The binder covered a mixed surface of helices, strands and loops, where exposed aromatic side chains lay among several aspartates. That surface belonged to a bacterial polymerase nucleotidyl transferase domain-containing protein. All structures and binding effects described here were predicted by computation, and none was measured.

Target sequence: MVKKTINKKVLNQILHFSNLLKEEGISYDKLILFGSFAKGTNHKYSDIDLCVVSKIFDKDYQGWFDRLWRIKSKEDIDINPMPFTPDDLTNKYYTLASEIRKTGIVIQ

Starting minibinder, 80 residues: SILEEIIKKLLELVREKKITKKLVLKYAKKALKEVKSEKYKKKLQEFIKAAEESKSSKVSPSKLAFELVYIIETYIYYGQ

Folding the sequences together gives this model.
């Protein structure tokens, strides 16, 4: 099976975002690229869909969702962050989780 | 905008613990009427179909609501 190579610019943006998360004190278990870049259907102007997996999202999920989106907006980063708990990722009935498990590329 | 009000209402319902699958679908169909991009219309249609057909009793309405919010927010930010 031939794996698709992740664009270096996309990878650098994800790593930059990960550093911002660390600077904000946001603990995470892993970052998973999904959507068009993970499926290879992306084009020049495609946004980057990034799943952020962390147990901390178990409490006040809405607050963390808002905070991730504020971090991206503040730094003008073309990443759309989607917070997941580990339980969300393994839920067999959660359609988005199934997409991420099937086509996602673990970055960190 | 109408899409921003949909997000606000969804988040209020989640916070008040009044969100249901039926309400998520209602607002997804309302959002579908407002979205102009064919890419995002397709995303909403796929979300609606999956939610209607899935055994989604095992996925909390709150998580479905946040998935819908994610689609709408990405449209507002990138899809105009």
């Amino acid at each position: 099976m031939v794996k698709k190579t992740i664009n270096k610019k996309v990878l650098n943006q994800i790593l930059h975002f990960s550093n911002l998360l660390k600077e904000e004190g946001i603990s995470y278990d892993k970052l998973i690229l999904f959507g068009s870049f993970a499926k290879g259907t992306n084009h020049k102007y495609s946004d980057i869909d990034l799943c952020v997996v962390s147990k901390i999202f178990d409490k006040d999920y809405q607050g963390w969702f808002d905070r991730l989106w504020r971090i991206k907006s503040k730094e003008d980063i073309d990443i759309n962050p989607m917070p997941f708990t580990p339980d969300d990722l393994t839920n067999k009935y959660y359609t988005l989780a199934s997409e991420i498990r099937k086509t996602g590329i673990v970055i960190q | 905008s109408i899409l921003e009000e949909i997000i606000k209402k969804l988040l209020e319902l989640v916070r008040e613990k009044k969100i249901t699958k039926k309400l998520v679908l209602k607002y997804a169909k309302k959002a579908l009427k407002e979205v102009k991009s064919e890419k995002y219309k397709k995303k909403l249609q796929e979300f609606i179909k999956a939610a209607e057909e899935s055994k989604s009793s095992k996925v909390s309405p709150s998580k479905l609501a946040f998935e819908l919010v994610y689609i709408i927010e990405t449209y507002i930010y990138y899809g105009q």

The binder's fourth helix made most of the contacts, helped by the preceding loop and by helices 1 and 3. Each step placed mutations on the current lead, initially the starting design, and they were carried forward only where stated.

## Step 1: positions 55 and 58

The loop received K to S at position 55 and K to R at position 58. K55 had grazed target Y93, while K58 lay against that ring and made a backbone hydrogen bond to target N91. Relative to the current lead, the pair weakened the predicted association. The variant could not be placed reliably, leaving the cause open.

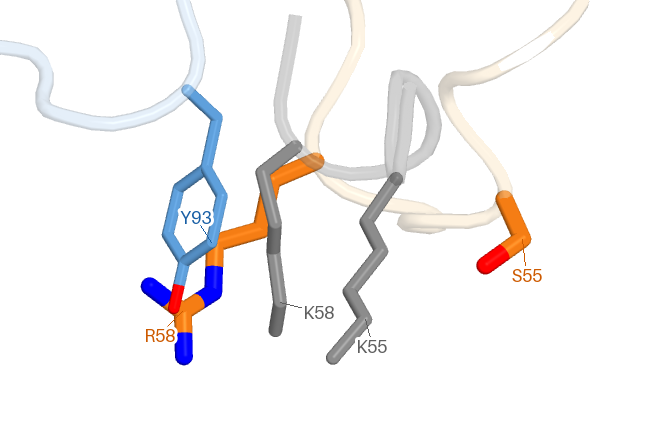
K58R and K55S overlaid on the earlier pose near target Y93, with old side chains gray, new ones orange and the target blue. These views use one predicted model apiece and draw its polar contacts as dashes; the text follows the consensus of the predictions, so the two can differ.

## Step 2: positions 70 and 74

Helix 4 took Y to N at position 70 and T to H at position 74. Y70 had nestled among target F34, F65, W69, N80 and M82, hydrogen bonding to D49 and the N80 backbone; T74 touched target W69 and N80. The consequence was much worse predicted binding. No dependable pose emerged, but asparagine was probably too short to fill the tyrosine's site.

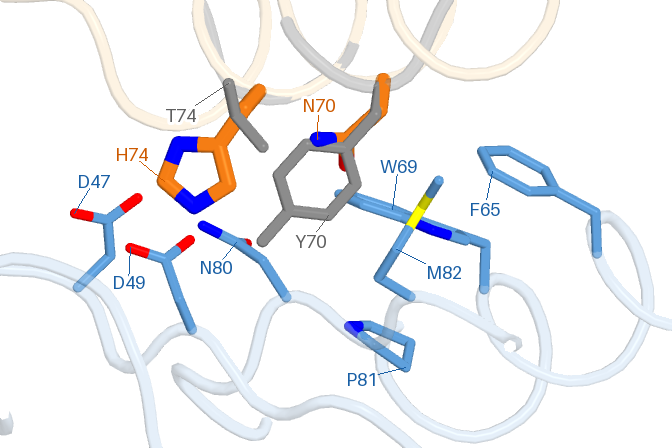
Y70N and T74H overlaid on the earlier pose, with target D49, F65, W69, N80 and M82.

## Step 3: positions 67 and 69

E to D at position 67 and V to M at position 69 altered helix 4 residues that had rested on target L96 and F65, respectively. With these made, recognition was expected to deteriorate sharply. The new contacts were uncertain; either aspartate's shorter reach or methionine's extra length could have disturbed the fit.

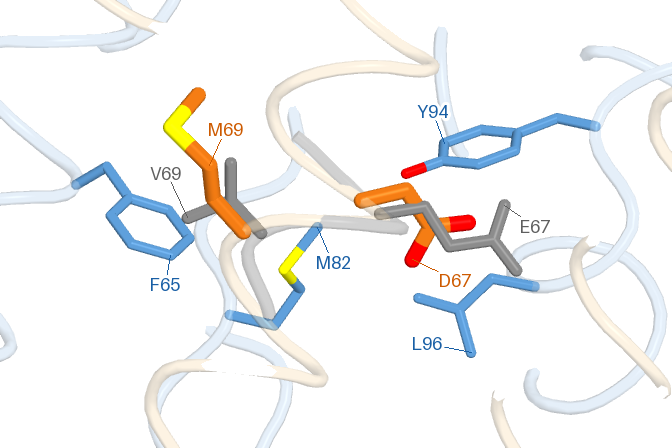
E67D and V69M beside target F65, M82, Y94 and L96.

## Step 4: positions 8 and 11

Helix 1 received K to I at position 8 and L to I at position 11. K8 had no lasting partner, whereas L11 touched target Q62. Against the current lead, the modelled association weakened. No clear binding geometry resulted, though two beta-branched residues may have suited the helix less well.

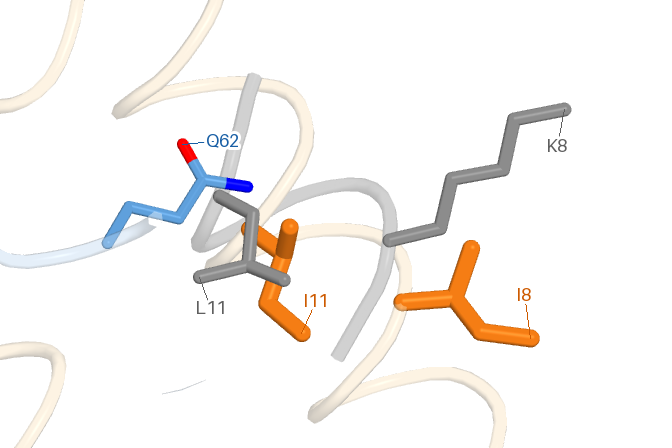
L11I and K8I with target Q62.

## Step 5: positions 63, 66 and 77

Helix 4 took K to N at position 63, F to I at position 66 and Y to M at position 77. K63 had formed a salt bridge with target D88, F66 lay against target Y61, Q62 and F65, and Y77 met target K72. Together these made predicted binding far worse. The pose was unresolved, but removing a charge and two rings plausibly loosened the whole helix.

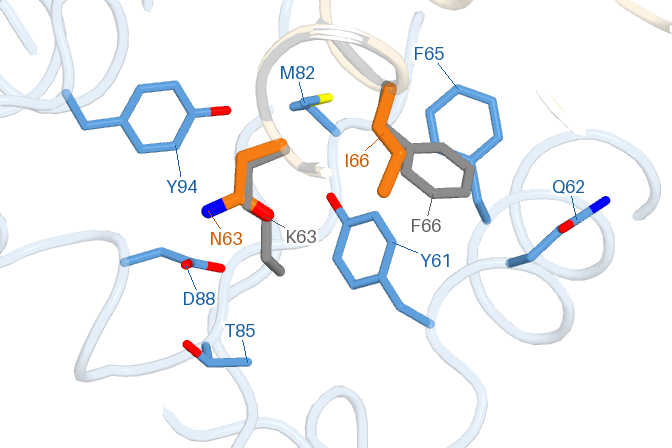
F66I and K63N overlaid on the earlier pose, with target Y61, Q62, F65 and D88.

## Step 6: positions 15 and 59

R to K at position 15 accompanied V to I at position 59. R15, in helix 1, had brushed target Q62, and loop residue V59 leaned on target Y93 and Y94. With both made, recognition was predicted to improve greatly, and this variant became the current lead.

Both residues kept their partners. Elsewhere, binder K43 gained a salt bridge to target E99, S54 met target Y93, and S60 made a backbone hydrogen bond to target Y94, while packing against target T95 and D78 was lost. The loop may have settled better, though neither mutation could be credited alone.

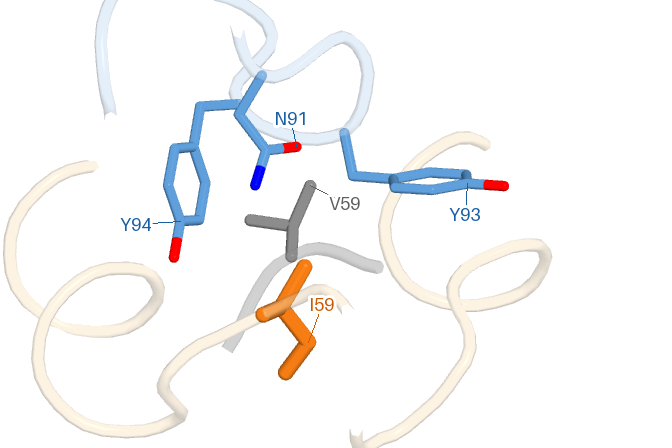
V59I beside target N91, Y93 and Y94.

## Step 7: positions 70 and 77

Y to T at position 70 and Y to T at position 77 changed helix 4. Y70 had occupied the site around target F34, M82 and D49, and Y77 now rested on target W69. Compared with the current lead, the computed association weakened severely. No trustworthy pose was obtained; threonine presumably could neither replace the rings' packing nor reach target D49.

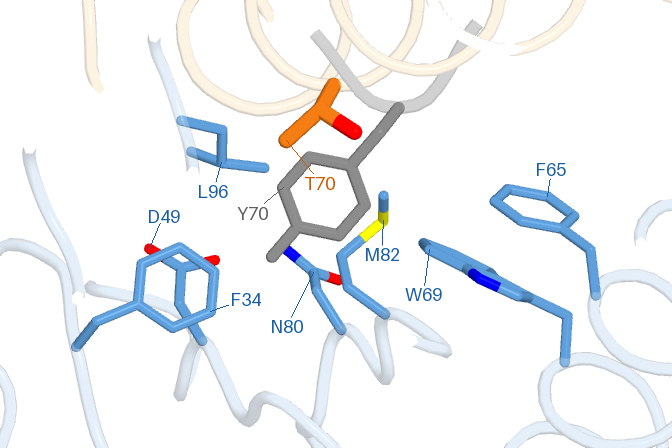
Y70T among target F34, D49, W69, N80 and M82.

## Step 8: positions 50 and 66

A to V at position 50 came with F to E at position 66. A50, in helix 3, had touched target Y93, and F66 covered target Y61, Q62 and F65. The predicted result was far poorer binding. The variant's placement was doubtful, but burying a carboxylate against aromatic rings would likely have been costly.

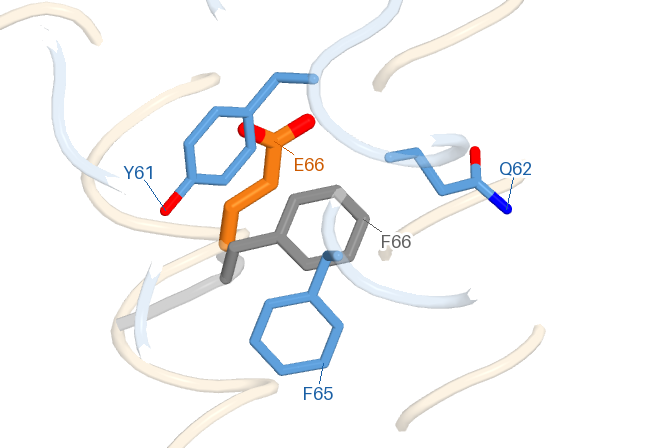
F66E with target Y61, Q62 and F65.

## Step 9: positions 58, 64 and 80

The mutations were K to T at position 58, L to F at position 64 and Q to N at position 80. K58 had engaged target N91 and Y93, L64 in helix 4 touched target Y94, and terminal Q80 had no steady partner. Once they were made, modelled recognition deteriorated greatly.

T58 lost the backbone hydrogen bond, F64 met target Y93 and Y94, and binder N80 stayed free. Binder E67 also lost its hydrogen bond to target L96, suggesting that the larger ring displaced its neighbours.

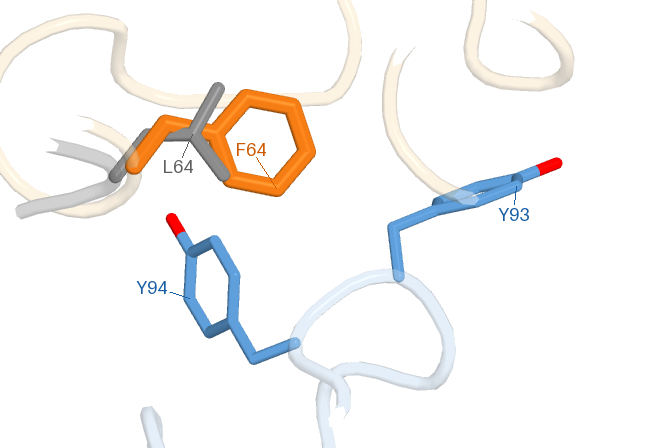
L64F beside target Y93 and Y94.

## Step 10: positions 59 and 63

I to V at position 59 was paired with K to R at position 63. I59 had contacted target Y93 and Y94, and K63 formed salt bridges with target D58 and D88. Relative to the current lead, the predicted association was about the same, and the lead stayed. V59 touched the same tyrosines and R63 kept the bridge to target D88, so these conservative exchanges apparently preserved what mattered.

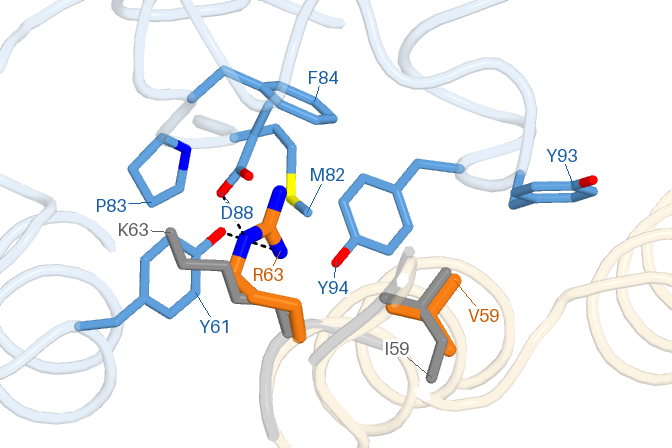
K63R and I59V with target Y61, D88, Y93 and Y94.

## Step 11: positions 66 and 78

Helix 4 took F to W at position 66 and Y to I at position 78. F66 had faced target Y61, Q62 and F65; Y78 touched target D47 and N80 and hydrogen bonded to K72 and D78. The consequence was much worse computed binding. W66 kept the same partners, but binder V69 lost target F65, and I78 retained only target D47. The missing hydroxyl, the bulkier indole or both may have been responsible.

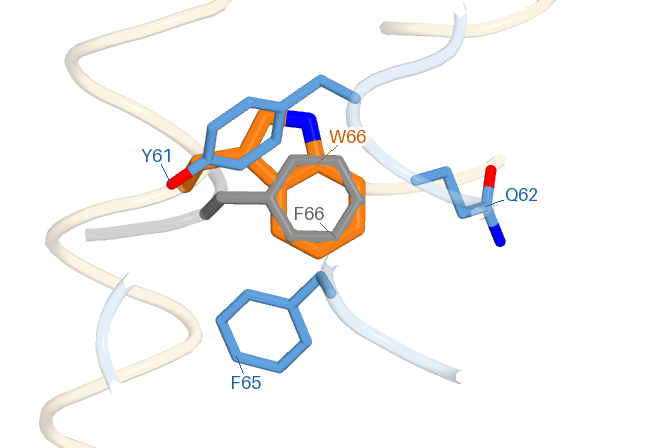
F66W against target Y61, Q62 and F65.

## Step 12: positions 58, 59 and 66

This step combined K to D at position 58, I to V at position 59 and F to Y at position 66. The two loop residues had engaged target N91, Y93 and Y94, and F66 target Y61, Q62 and F65. With all three made, recognition was predicted to improve, giving a new current lead. Contacts were unchanged and did not explain the gain, although a backbone bond at position 58 would not require lysine.

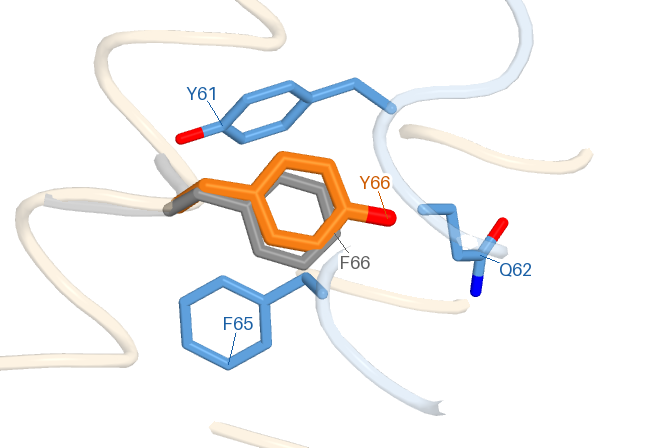
F66Y against target Y61, Q62 and F65.

## Step 13: positions 53 and 54

E to N at position 53 and S to R at position 54 lay where helix 3 entered the loop. E53 had skimmed target Y93, and S54 sat against it. Compared with the current lead, the predicted association weakened greatly. The pose was unreliable, but arginine may have been too large for the serine's space.

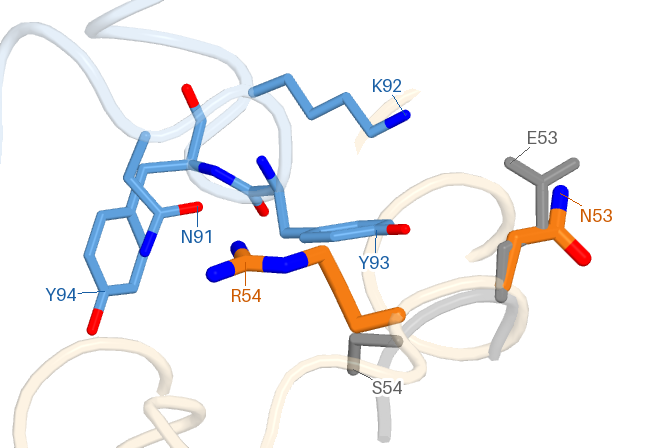
S54R and E53N overlaid on the earlier pose, with target N91, K92, Y93 and Y94.

## Step 14: positions 50 and 67

A to F at position 50 joined E to V at position 67. A50 had touched target Y93; E67 lay along target F84, Y94 and L96 and hydrogen bonded to the backbone of T95 and L96. The outcome was far worse predicted binding, without a convincing pose. Valine's side chain could not accept those hydrogen bonds, and phenylalanine may have crowded the target loop.

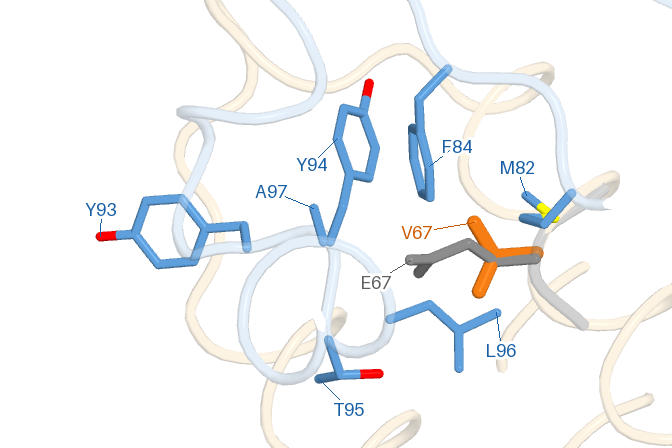
E67V overlaid on the earlier pose, with target F84, Y94, T95 and L96.

## Step 15: positions 50 and 70

A to I at position 50 accompanied Y to L at position 70. A50 had rested on target Y93, while Y70 combined broad packing with hydrogen bonds to target D49 and N80. With these in place, expected recognition deteriorated steeply. I50 still met target Y93, and L70 touched target W69, N80, M82 and L96, but it missed F34 and made neither hydrogen bond. Hydrophobic character alone seemed insufficient there.

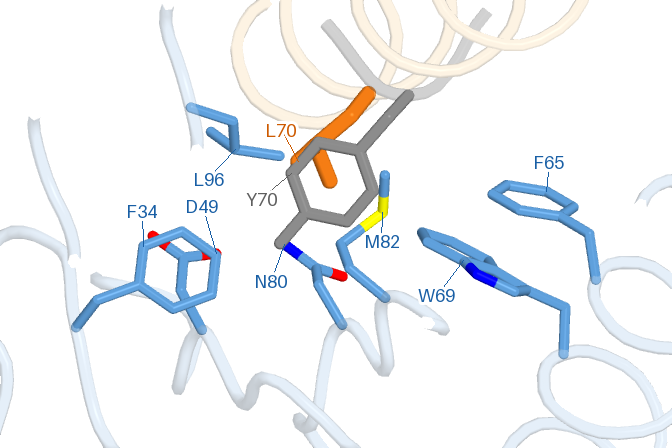
Y70L among target F34, D49, W69, N80, M82 and L96.

## Step 16: positions 59 and 78

V to I at position 59 came with Y to R at position 78. V59 had leaned on target Y93 and Y94; Y78 touched target D47 and N80 and hydrogen bonded to K72. Against the current lead, the modelled association was much weaker. I59 kept its partners, whereas R78 only grazed target Y45 and D47. Since an earlier lead had carried I59, losing the tyrosine was the likelier cause.

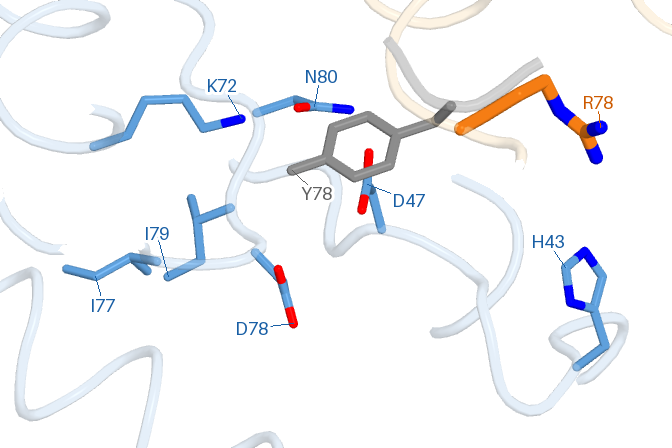
Y78R near target D47, K72, D78 and N80.

## Step 17: positions 62 and 73

Helix 4 received S to T at position 62 and E to F at position 73. S62 had no consistent contact, and E73 lay on target W69. The result was better predicted binding, and the variant became the current lead.

T62 reached target Y61, and F73 rested on target W69, plausibly a better partner for a ring than for a carboxylate. Binder Y66 gained a hydrogen bond to target D66, while Y78 lost its bond to target K72. The two mutations' contributions were not separated.

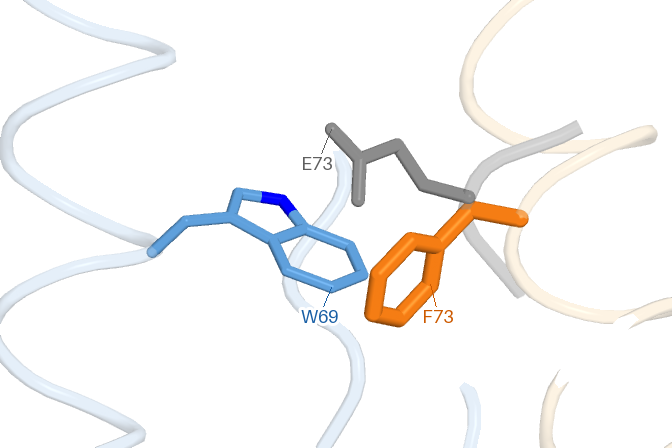
E73F beside target W69.

## Step 18: positions 46 and 74

E to I at position 46 was paired with T to I at position 74. E46, in helix 3, had brushed target T95, and T74 touched target N80. Once both were made, predicted recognition deteriorated sharply. The isoleucines packed against the same partners, but binder K43 approached the like-charged target K39, and Y66 lost its bond to target D66. The new side chains may have shifted the binder.

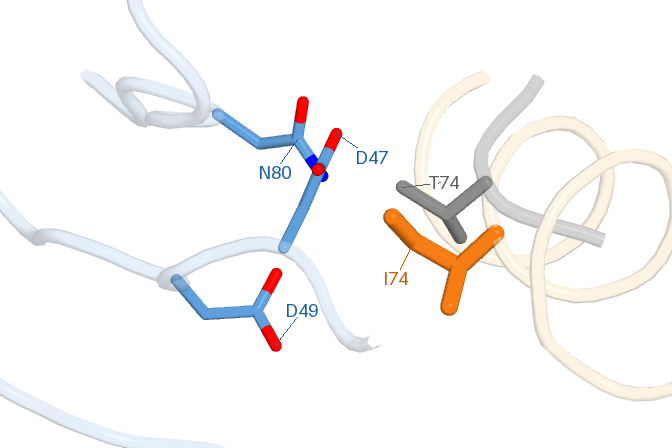
T74I near target D47, D49 and N80.

## Step 19: positions 53 and 66

E to D at position 53 accompanied Y to W at position 66. E53 had lightly touched target Y93; Y66 covered target Y61, Q62 and F65 and hydrogen bonded to D66. Relative to the current lead, the computed association weakened. D53 remained peripheral, W66 kept the packing without the hydrogen bond, and binder T62 lost target Y61. The indole possibly fitted less well than the phenol.

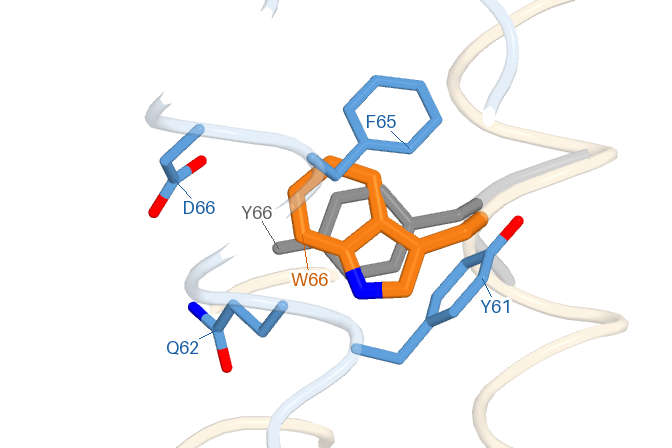
Y66W with target Y61, Q62, F65 and D66.

## The best design and the target's preferences

The step 17 variant was the best overall, with far better predicted binding than the start. It carried binder K15, D58, T62, Y66 and F73, with position 59 back at valine.

Final sequence: SILEEIIKKLLELVKEKKITKKLVLKYAKKALKEVKSEKYKKKLQEFIKAAEESKSSDVSPTKLAYELVYIIFTYIYYGQ

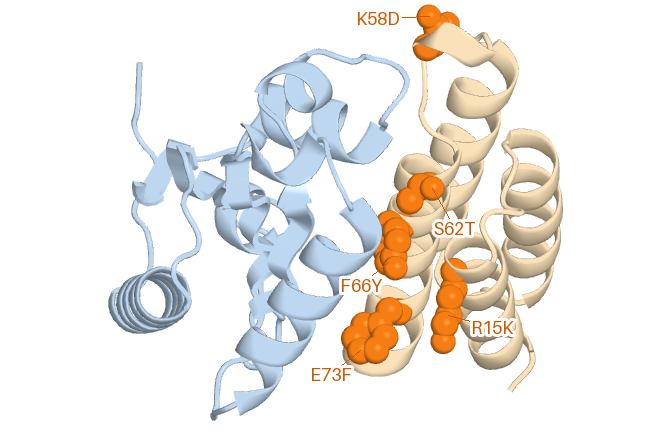
The final complex, with the target pale blue, the binder pale orange and side chains differing from the start as orange spheres.

Because mutations always came in groups, preferences at single positions remained inferences. The predictions favored an aromatic face on binder helix 4: Y70 reaching target D49 and N80, Y78 near target D47 and D78, tyrosine or phenylalanine at 66 against target Y61 and F65, and F73 on target W69, introduced alongside T62. They also favored glutamate at 67 for the backbone of target T95 and L96, and lysine or arginine at 63 for target D88.

Around target Y93 and Y94, the predictions favored small binder residues at 50 and 54, leucine at 64, and valine or isoleucine at 59, with lysine or aspartate at 58 preserving the backbone bond to target N91. They argued against replacing the tyrosine at 70 or 78, shortening 67, enlarging 50, 54, 64 or 74, or putting isoleucine, glutamate or tryptophan at 66.